# Designing a minibinder against an MmcQ/YjbR family protein

The binder covered a surface of strands and loops on an MmcQ/YjbR family DNA-binding protein from Microbacterium, where exposed hydrophobic side chains lay among basic and polar ones. All structures and binding effects described here were computed, and none was measured.

Target sequence: MAAIEDVRALGTELERSYPVRVRGRLKFRVGQLVYVAFSLDESVMGFAFPKEEREALVGGDPRKFQMPSTSDLRFNWVHAELAALEPAEARELVVDAWRMVVPNKLARAYDLAHPGGPG

Starting binder, 91 residues: MSKKVPFSEEAIYEEAAEFVETRVDKDVEYDEEGAKLFLTYYAIEKLKDKGKSGVVEEDDVKDAFIEIMYEQPGDLKETIEEFKKEIEENQ

In silico complex, binder last:
Amino acid sequence: MAAIEDVRALGTELERSYPVRVRGRLKFRVGQLVYVAFSLDESVMGFAFPKEEREALVGGDPRKFQMPSTSDLRFNWVHAELAALEPAEARELVVDAWRMVVPNKLARAYDLAHPGGPG
Amino acid sequence: MSKKVPFSEEAIYEEAAEFVETRVDKDVEYDEEGAKLFLTYYAIEKLKDKGKSGVVEEDDVKDAFIEIMYEQPGDLKETIEEFKKEIEENQ
Repeated sequence: MAAIEDVRALGTELERSYPVRVRGRLKFRVGQLVYVAFSLDESVMGFAFPKEEREALVGGDPRKFQMPSTSDLRFNWVHAELAALEPAEARELVVDAWRMVVPNKLARAYDLAHPGGPG
Repeated sequence: MSKKVPFSEEAIYEEAAEFVETRVDKDVEYDEEGAKLFLTYYAIEKLKDKGKSGVVEEDDVKDAFIEIMYEQPGDLKETIEEFKKEIEENQ
């Protein structure tokens, strides 16, 4: 079962990624683009994910994944229950989300440097 | 498969509007319309420099926006204000 501690280091180690807190909630950003955010109780991880694909993700495993709140439906965004994920699974979701907010060649350079994934 | 987008100012602006409204952190302050115009202007230049014309892949347009934002790591509000001054001076 994953917890925020399984992904926190990635949020500070991925290139150009930095943490911020907004109204108590931890977020990871590159520049002005948010790619991960946590609920106040840290049980839910919101992450960048294509809007066009998220209904399929949620429908495929609704125990793990949920639609974002109504106010966030306009964003490329989806939620995961951290406790329903394996730690490695959670880390891959974070890296996938980061790939959406960095140039493609930076994402490819990361993949070349991490052939086994984020570890 | 990436969606095809006409390589025109209007189509790139619509992509930029979608990008700004769906990707930029809602807690960041900036001139939203200015951001859309900023991204449109520089994405067209960046795509031309990559040899694109006619019809482009939406993924290439999105990557261009990401590159532009990545290359401007400073205050987004200030970046947009500088852009607006540059456009004014060139008219």

Each variant was compared with the parent sequence, meaning the best design up to that point. All changes were made in the binder.

## 1. Positions 63 and 74

Aspartate 63 was changed to alanine and glycine 74 to valine. Asp63, in helix 3, had hydrogen-bonded to target Asn104, including its backbone; Gly74 had grazed target Gln32.

The variant was predicted to bind far more weakly, with no reliable pose. Alanine's methyl group cannot accept hydrogen bonds, though crowding by valine could also have mattered.

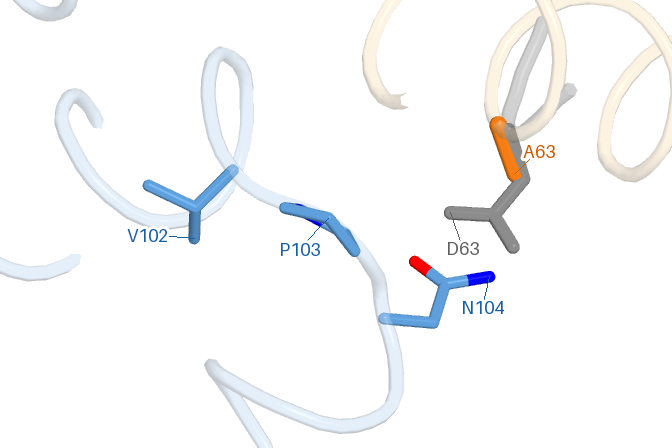
Aspartate 63 to alanine near target Pro103 and Asn104, overlaid on the parent pose, with the old side chain gray, the new orange and target residues blue. In every panel, a dashed line is a polar contact in that particular model; the text goes by what most predictions agree on, which may be fewer bonds.

## 2. Positions 21, 22, 63 and 70

Glutamate 21 went to tyrosine, threonine 22 to valine, aspartate 63 to threonine and tyrosine 70 to glutamine. On the target, Glu21 had brushed Arg74 and Phe75, Thr22 and Asp63 had hydrogen-bonded to Asn76 and Asn104 respectively, and Tyr70 had rested against Arg16, Val30, Pro103 and Leu106.

This combination ranked far worse. Its placement was uncertain, perhaps because hydrogen bonding and aromatic packing were disturbed together.

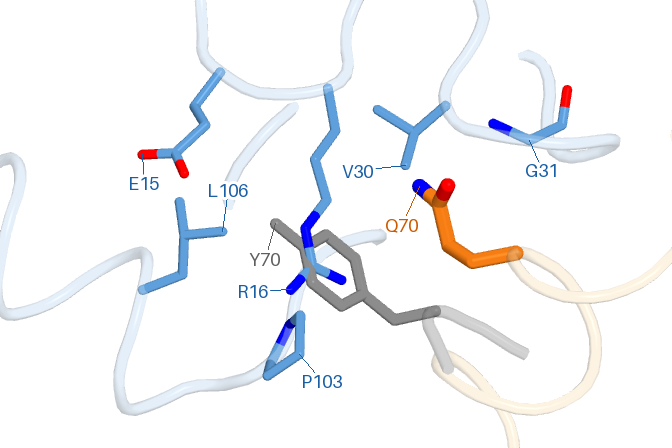
Tyrosine 70 to glutamine near target Arg16, Val30, Pro103 and Leu106.

## 3. Positions 19 and 21

In helix 1, phenylalanine 19 became tyrosine and glutamate 21 became arginine. Phe19 had leaned on target Leu33, while Glu21 had skimmed target Arg74 and Phe75.

The pair was predicted to weaken binding. Tyr19 hardly reached Leu33, and binder Asp25 lost its salt bridge to target Lys27. A hydroxyl may have suited the hydrophobic contact poorly, or Arg21 may have been unwelcome beside another arginine.

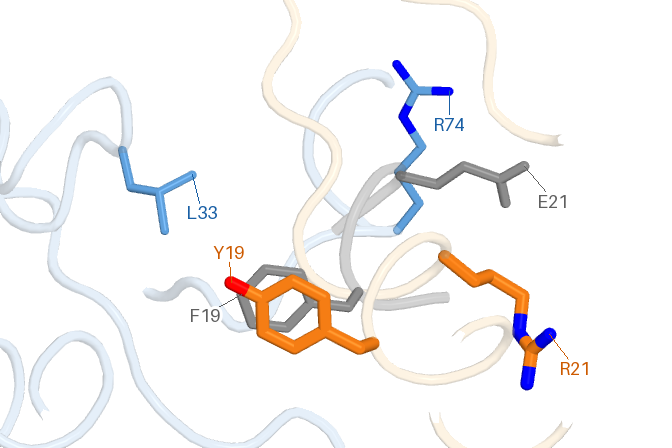
Phenylalanine 19 to tyrosine and glutamate 21 to arginine, with target Leu33 and Arg74.

## 4. Positions 19 and 73

Phenylalanine 19, against target Leu33, was changed to arginine, and proline 73, a loop residue just touching target Arg16, to isoleucine.

Predicted binding was much worse, and no dependable complex emerged. Placing a charge beside leucine and removing proline's constraint on the loop were both plausible costs.

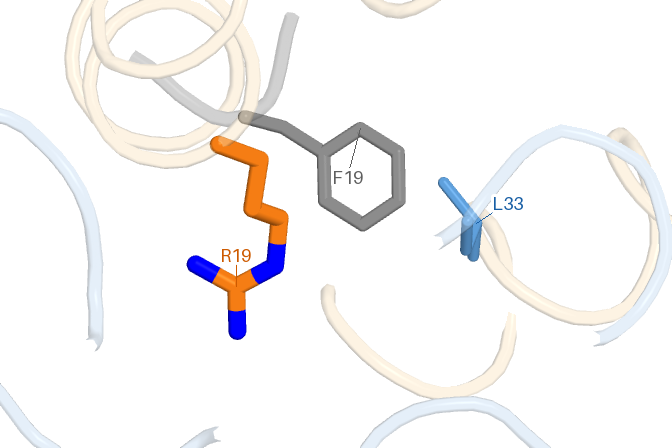
Phenylalanine 19 to arginine beside target Leu33, overlaid on the parent pose.

## 5. Positions 63 and 70

This variant changed aspartate 63 to histidine and tyrosine 70 to glutamate. Asp63 had bonded to target Asn104, and Tyr70 had covered the patch around target Arg16 and Pro103.

The changes were predicted to be strongly deleterious, leaving the pose unresolved. Glutamate might in principle pair with arginine, but would be a poor substitute for a ring against hydrophobic neighbors.

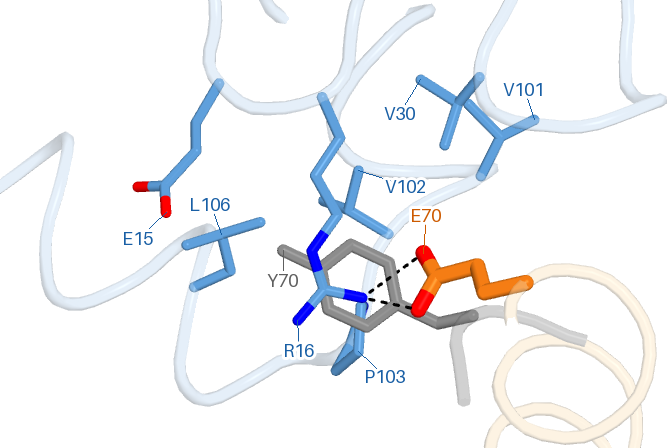
Tyrosine 70 to glutamate near target Arg16, Val30, Pro103 and Leu106.

## 6. Positions 23 and 28

Arginine 23 was changed to asparagine and valine 28 to glutamine. Arg23, ending helix 1, had hydrogen-bonded to the backbone of target Met100; Val28, in the following loop, had pressed against target Gln32.

The variant was predicted to bind more tightly and became the parent sequence. Asn23 hydrogen-bonded to target Asn76, while Gln28 only brushed target Arg29 and Gln32. Binder Thr22 now lay against target Lys51. A short, neutral amide may have suited this basic surface better than arginine, though neither change was tested alone.

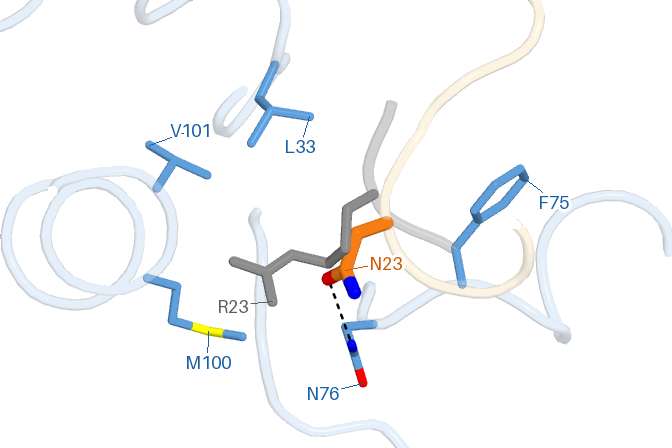
Arginine 23 to asparagine among target Leu33, Phe75, Asn76 and Met100.

## 7. Positions 22 and 24

Threonine 22 went to alanine and valine 24 to histidine. Thr22 had contacted target Lys51 and shared a backbone hydrogen bond with target Asn76; Val24 had grazed target Leu33 and Phe75.

The pair was predicted to be neutral and was not kept. Ala22 retained the backbone bond, and His24 reached target Val34, Phe75 and Trp77. Losing the Lys51 contact and binder Asn23's hydrogen bond may have offset these gains.

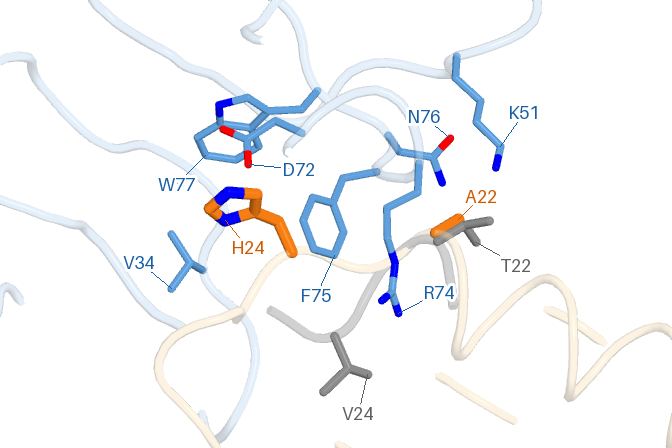
Threonine 22 to alanine and valine 24 to histidine, with target Val34, Lys51, Phe75, Asn76 and Trp77.

## 8. Positions 25, 32, 63 and 76

The changes were aspartate 25 to tyrosine, glutamate 32 to glycine, aspartate 63 to proline and leucine 76 to valine. Asp25 and Glu32 had touched the target only lightly, whereas Asp63 had held target Asn104 and Leu76 had met target Gln32.

The result ranked far worse and lacked a credible pose. Glycine and proline both tend to destabilize helices, so the binder's own fold may have suffered.

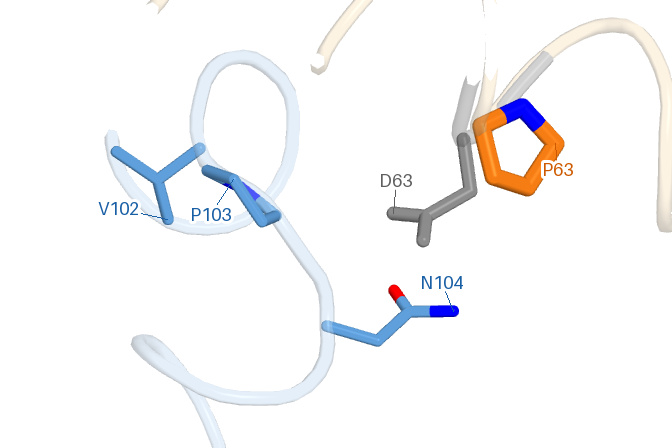
Aspartate 63 to proline near target Val102, Pro103 and Asn104.

## 9. Positions 19 and 75

Phenylalanine 19 became methionine and aspartate 75 became serine. They had made only marginal contact with target Leu33 and Gln32, respectively.

This variant was predicted to bind much more weakly. Met19 made no consistent target contact, and Ser75 remained peripheral. Such small differences did not explain the drop; the ring might also have supported the binder's fold.

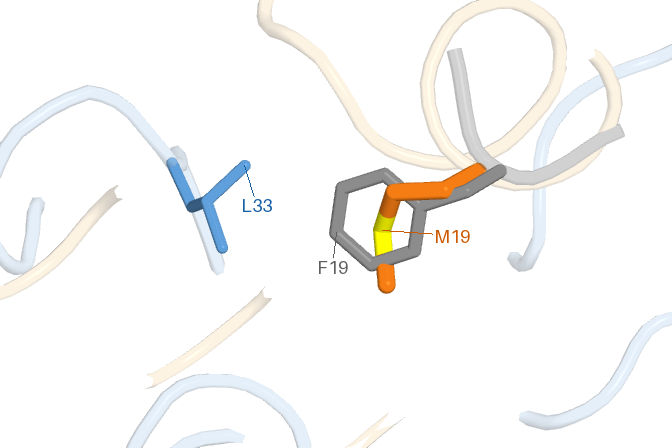
Phenylalanine 19 to methionine near target Leu33.

## 10. Positions 24, 69, 73 and 87

Valine 24 went to leucine, methionine 69 to leucine, proline 73 to lysine and isoleucine 87 to valine. Met69 had nestled against target Gln32 and Leu33. Val24 had skimmed target Leu33 and Phe75, Pro73 had brushed Gln32, and Ile87 had made no lasting target contact.

Together they were predicted to strengthen binding, and all entered the parent sequence. Leu69 kept methionine's partners, Leu24 touched lightly, and Lys73 and Val87 stayed off the interface. Binder Phe19 returned to Leu33, while binder Lys26 moved from target Arg74 toward target Asp72 and Phe75. Trading repulsion for a salt bridge may have helped, although similar shifts in variants 7 and 9 brought no net gain.

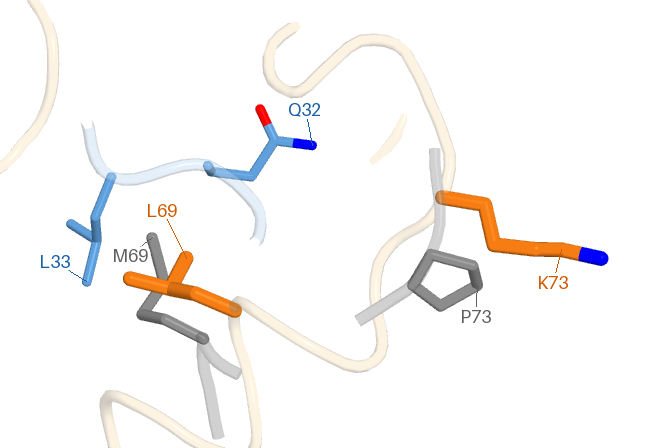
Methionine 69 to leucine and proline 73 to lysine, with target Gln32 and Leu33.

## 11. Positions 22 and 70

Threonine 22, beside target Lys51 and Asn76, was changed to arginine, and tyrosine 70, against target Arg16, to isoleucine.

The variant was predicted to bind worse. Arg22 formed a salt bridge with target Glu52, but Ile70 contacted target Val30 instead of Arg16, and binder Glu67 lost its bridge to that arginine. The losses around Arg16 may have outweighed the new ion pair.

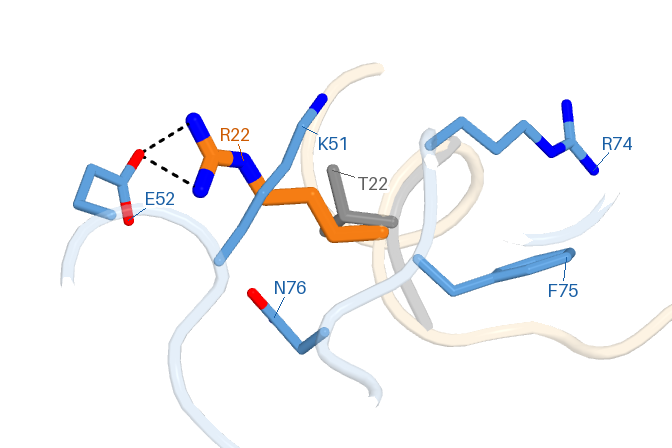
Threonine 22 to arginine near target Lys51, Glu52 and Asn76.

## 12. Positions 26, 27, 28 and 67

Lysine 26 went to tyrosine, aspartate 27 to tyrosine, glutamine 28 to leucine and glutamate 67 to glutamine. Lys26, Asp27 and Glu67 had formed salt bridges with target Asp72, Lys27 and Arg16, respectively; Gln28 had hydrogen-bonded to target Gln32.

The set was predicted to be highly deleterious, with no trustworthy pose. Removing so much charge complementarity at once was a likely cause.

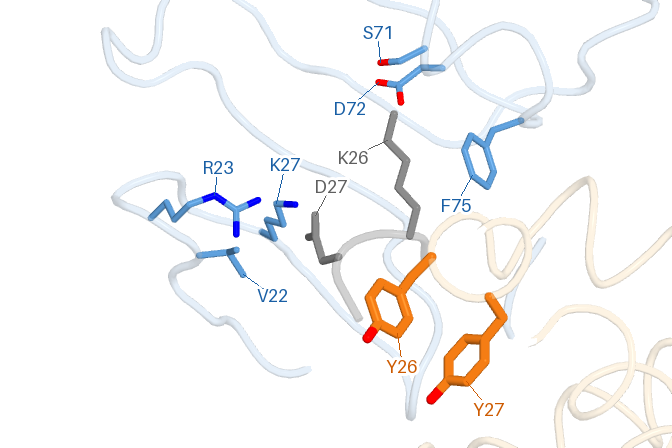
Lysine 26 to tyrosine and aspartate 27 to tyrosine near target Lys27, Asp72 and Phe75, overlaid on the parent pose.

## 13. Positions 22, 62, 69 and 70

Threonine 22 became tryptophan, lysine 62 leucine, leucine 69 tyrosine and tyrosine 70 glutamine. On the target, Thr22 had met Lys51 and Asn76, Lys62 had grazed Met100, Leu69 had covered Gln32 and Leu33, and Tyr70 had lain against Arg16.

The variant ranked far worse and could not be placed reliably. Bulky rings at 22 and 69 may have crowded the interface while position 70 lost its aromatic surface.

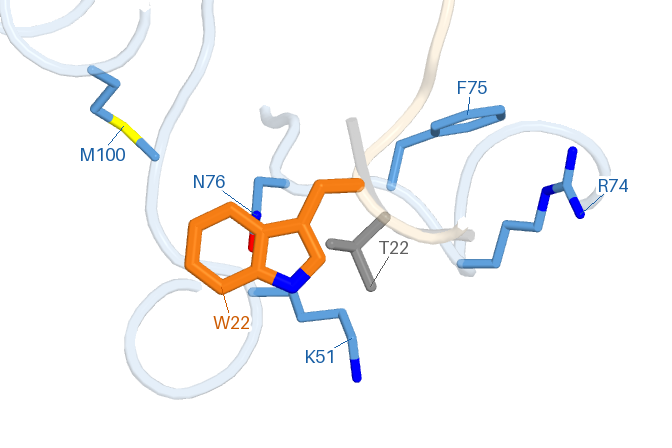
Threonine 22 to tryptophan near target Lys51 and Asn76, overlaid on the parent pose.

## 14. Positions 22, 26, 67 and 69

The changes were threonine 22 to isoleucine, lysine 26 to glutamine, glutamate 67 to proline and leucine 69 to phenylalanine. Thr22 had adjoined target Lys51 and Asn76, Lys26 and Glu67 had paired with target Asp72 and Arg16, and Leu69 had contacted target Gln32 and Leu33.

Binding was predicted to weaken greatly, and no convincing pose remained. Besides the loss of charged partners, proline could have distorted helix 3.

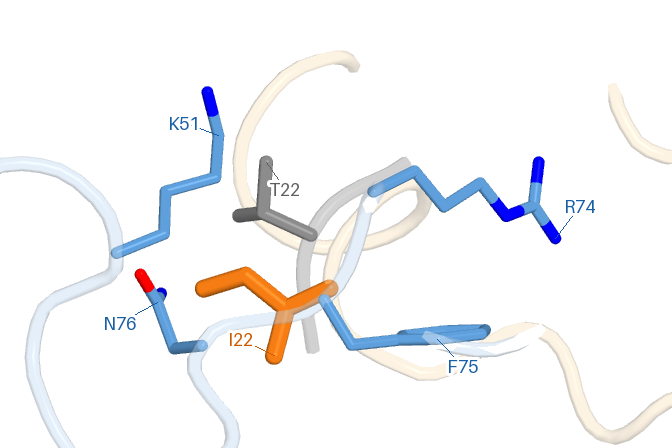
Threonine 22 to isoleucine near target Lys51 and Asn76, overlaid on the parent pose.

## 15. Positions 62 and 70

Lysine 62, just reaching target Met100, went to arginine, and tyrosine 70, on target Arg16, went to phenylalanine.

These conservative changes were predicted to bind far worse. Arg62 had no stable target contact, yet Phe70 lay against target Arg16, Val30, Pro103 and Leu106. Binder Glu32 lost a salt bridge to target Arg74, but the contacts did not clearly account for so large a decline.

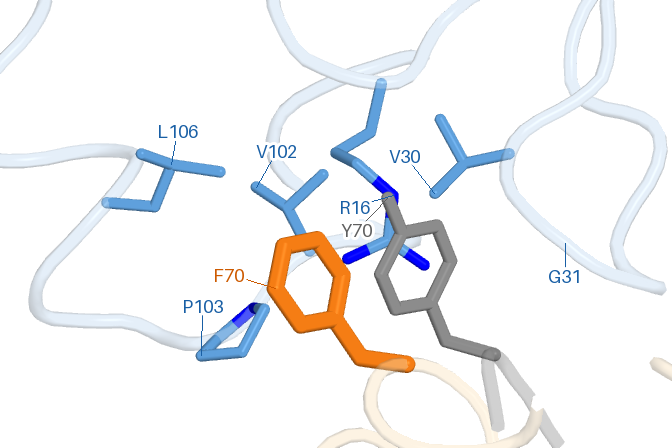
Tyrosine 70 to phenylalanine among target Arg16, Val30, Pro103 and Leu106.

## 16. Positions 22 and 72

Threonine 22 was changed to serine and glutamine 72 to isoleucine. Thr22 had touched target Lys51 and bonded to the backbone of target Asn76; Gln72, in a loop, had brushed target Gln32.

The pair was predicted to be beneficial and joined the parent sequence. Ser22 kept the backbone bond and hydrogen-bonded to Lys51, while Ile72 settled against Gln32. Binder Glu18 also gained a salt bridge to Lys51. Dropping threonine's methyl may have allowed a closer polar fit, though isoleucine's packing could equally have contributed.

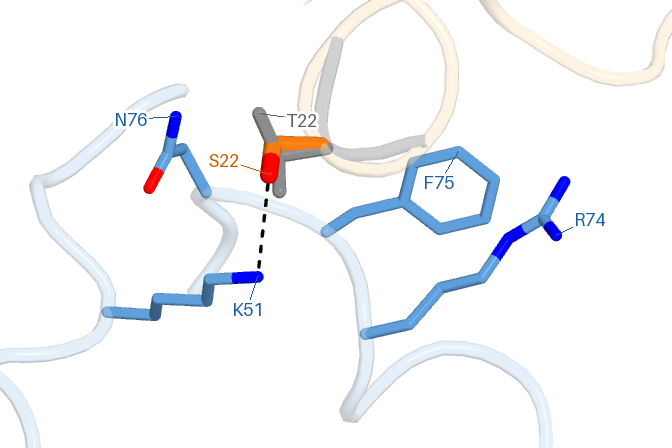
Threonine 22 to serine near target Lys51, Arg74 and Asn76.

## 17. Positions 27 and 70

Aspartate 27 became serine and tyrosine 70 became alanine. Asp27 had contacted target Val22 and paired with target Lys27, while Tyr70 had rested on target Arg16.

The variant was predicted to bind more weakly. Ser27 lost regular contact with the target, and Ala70 only skimmed target Arg16 and Gly31. Both replacements were probably too small to maintain the old interactions.

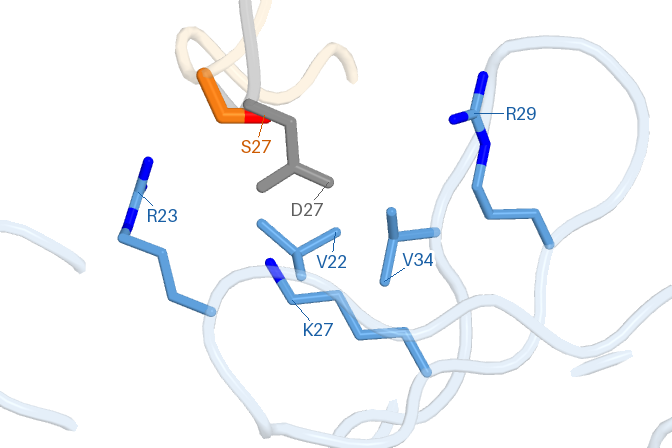
Aspartate 27 to serine near target Val22, Arg23 and Lys27.

## What the predictions favored

The best design was variant 16, which also carried the changes from variants 6 and 10. It ranked far better than the start and had a confidently predicted interface.

Final binder: MSKKVPFSEEAIYEEAAEFVESNLDKDQEYDEEGAKLFLTYYAIEKLKDKGKSGVVEEDDVKDAFIEILYEIKGDLKETIEEFKKEVEENQ

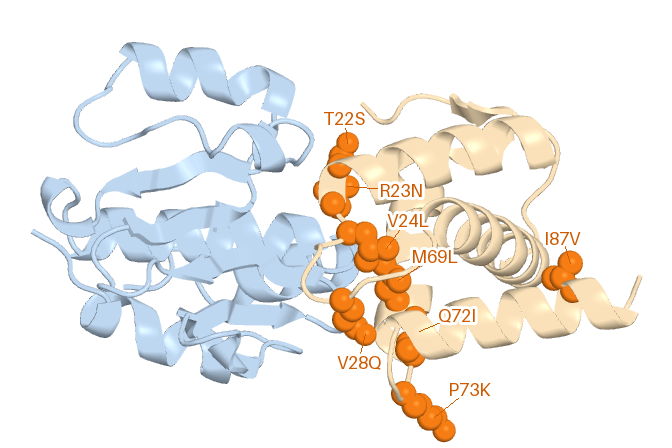
The final complex, with the target pale blue, the binder pale orange and side chains differing from the start as orange spheres.

Because changes always came in groups, preferences at single positions remained inferences. Along helix 1, the predictions favored phenylalanine at 19 against target Leu33, and small polar residues at 22 and 23 for target Lys51 and Asn76. Acidic side chains at binder positions 18, 27, 32 and 67 complemented target Lys51, Lys27, Arg74 and Arg16, respectively, while binder Lys26 lay against target Phe75.

Around target Gln32, the favored arrangement was aliphatic packing from binder Leu24, Leu69, Ile72 and Leu76, with a hydrogen bond from Gln28. Helix 3 supplied Asp63 for the backbone of target Asn104, Ile66 for target Val101 through Pro103, and Tyr70 for target Arg16.

Every variant that replaced binder Phe19, Asp63 or Tyr70 ranked worse. The predictions also argued against bulky residues at 22, aromatic rings at 69, prolines within helix 3 and stripping charge from the loop at 26 and 27.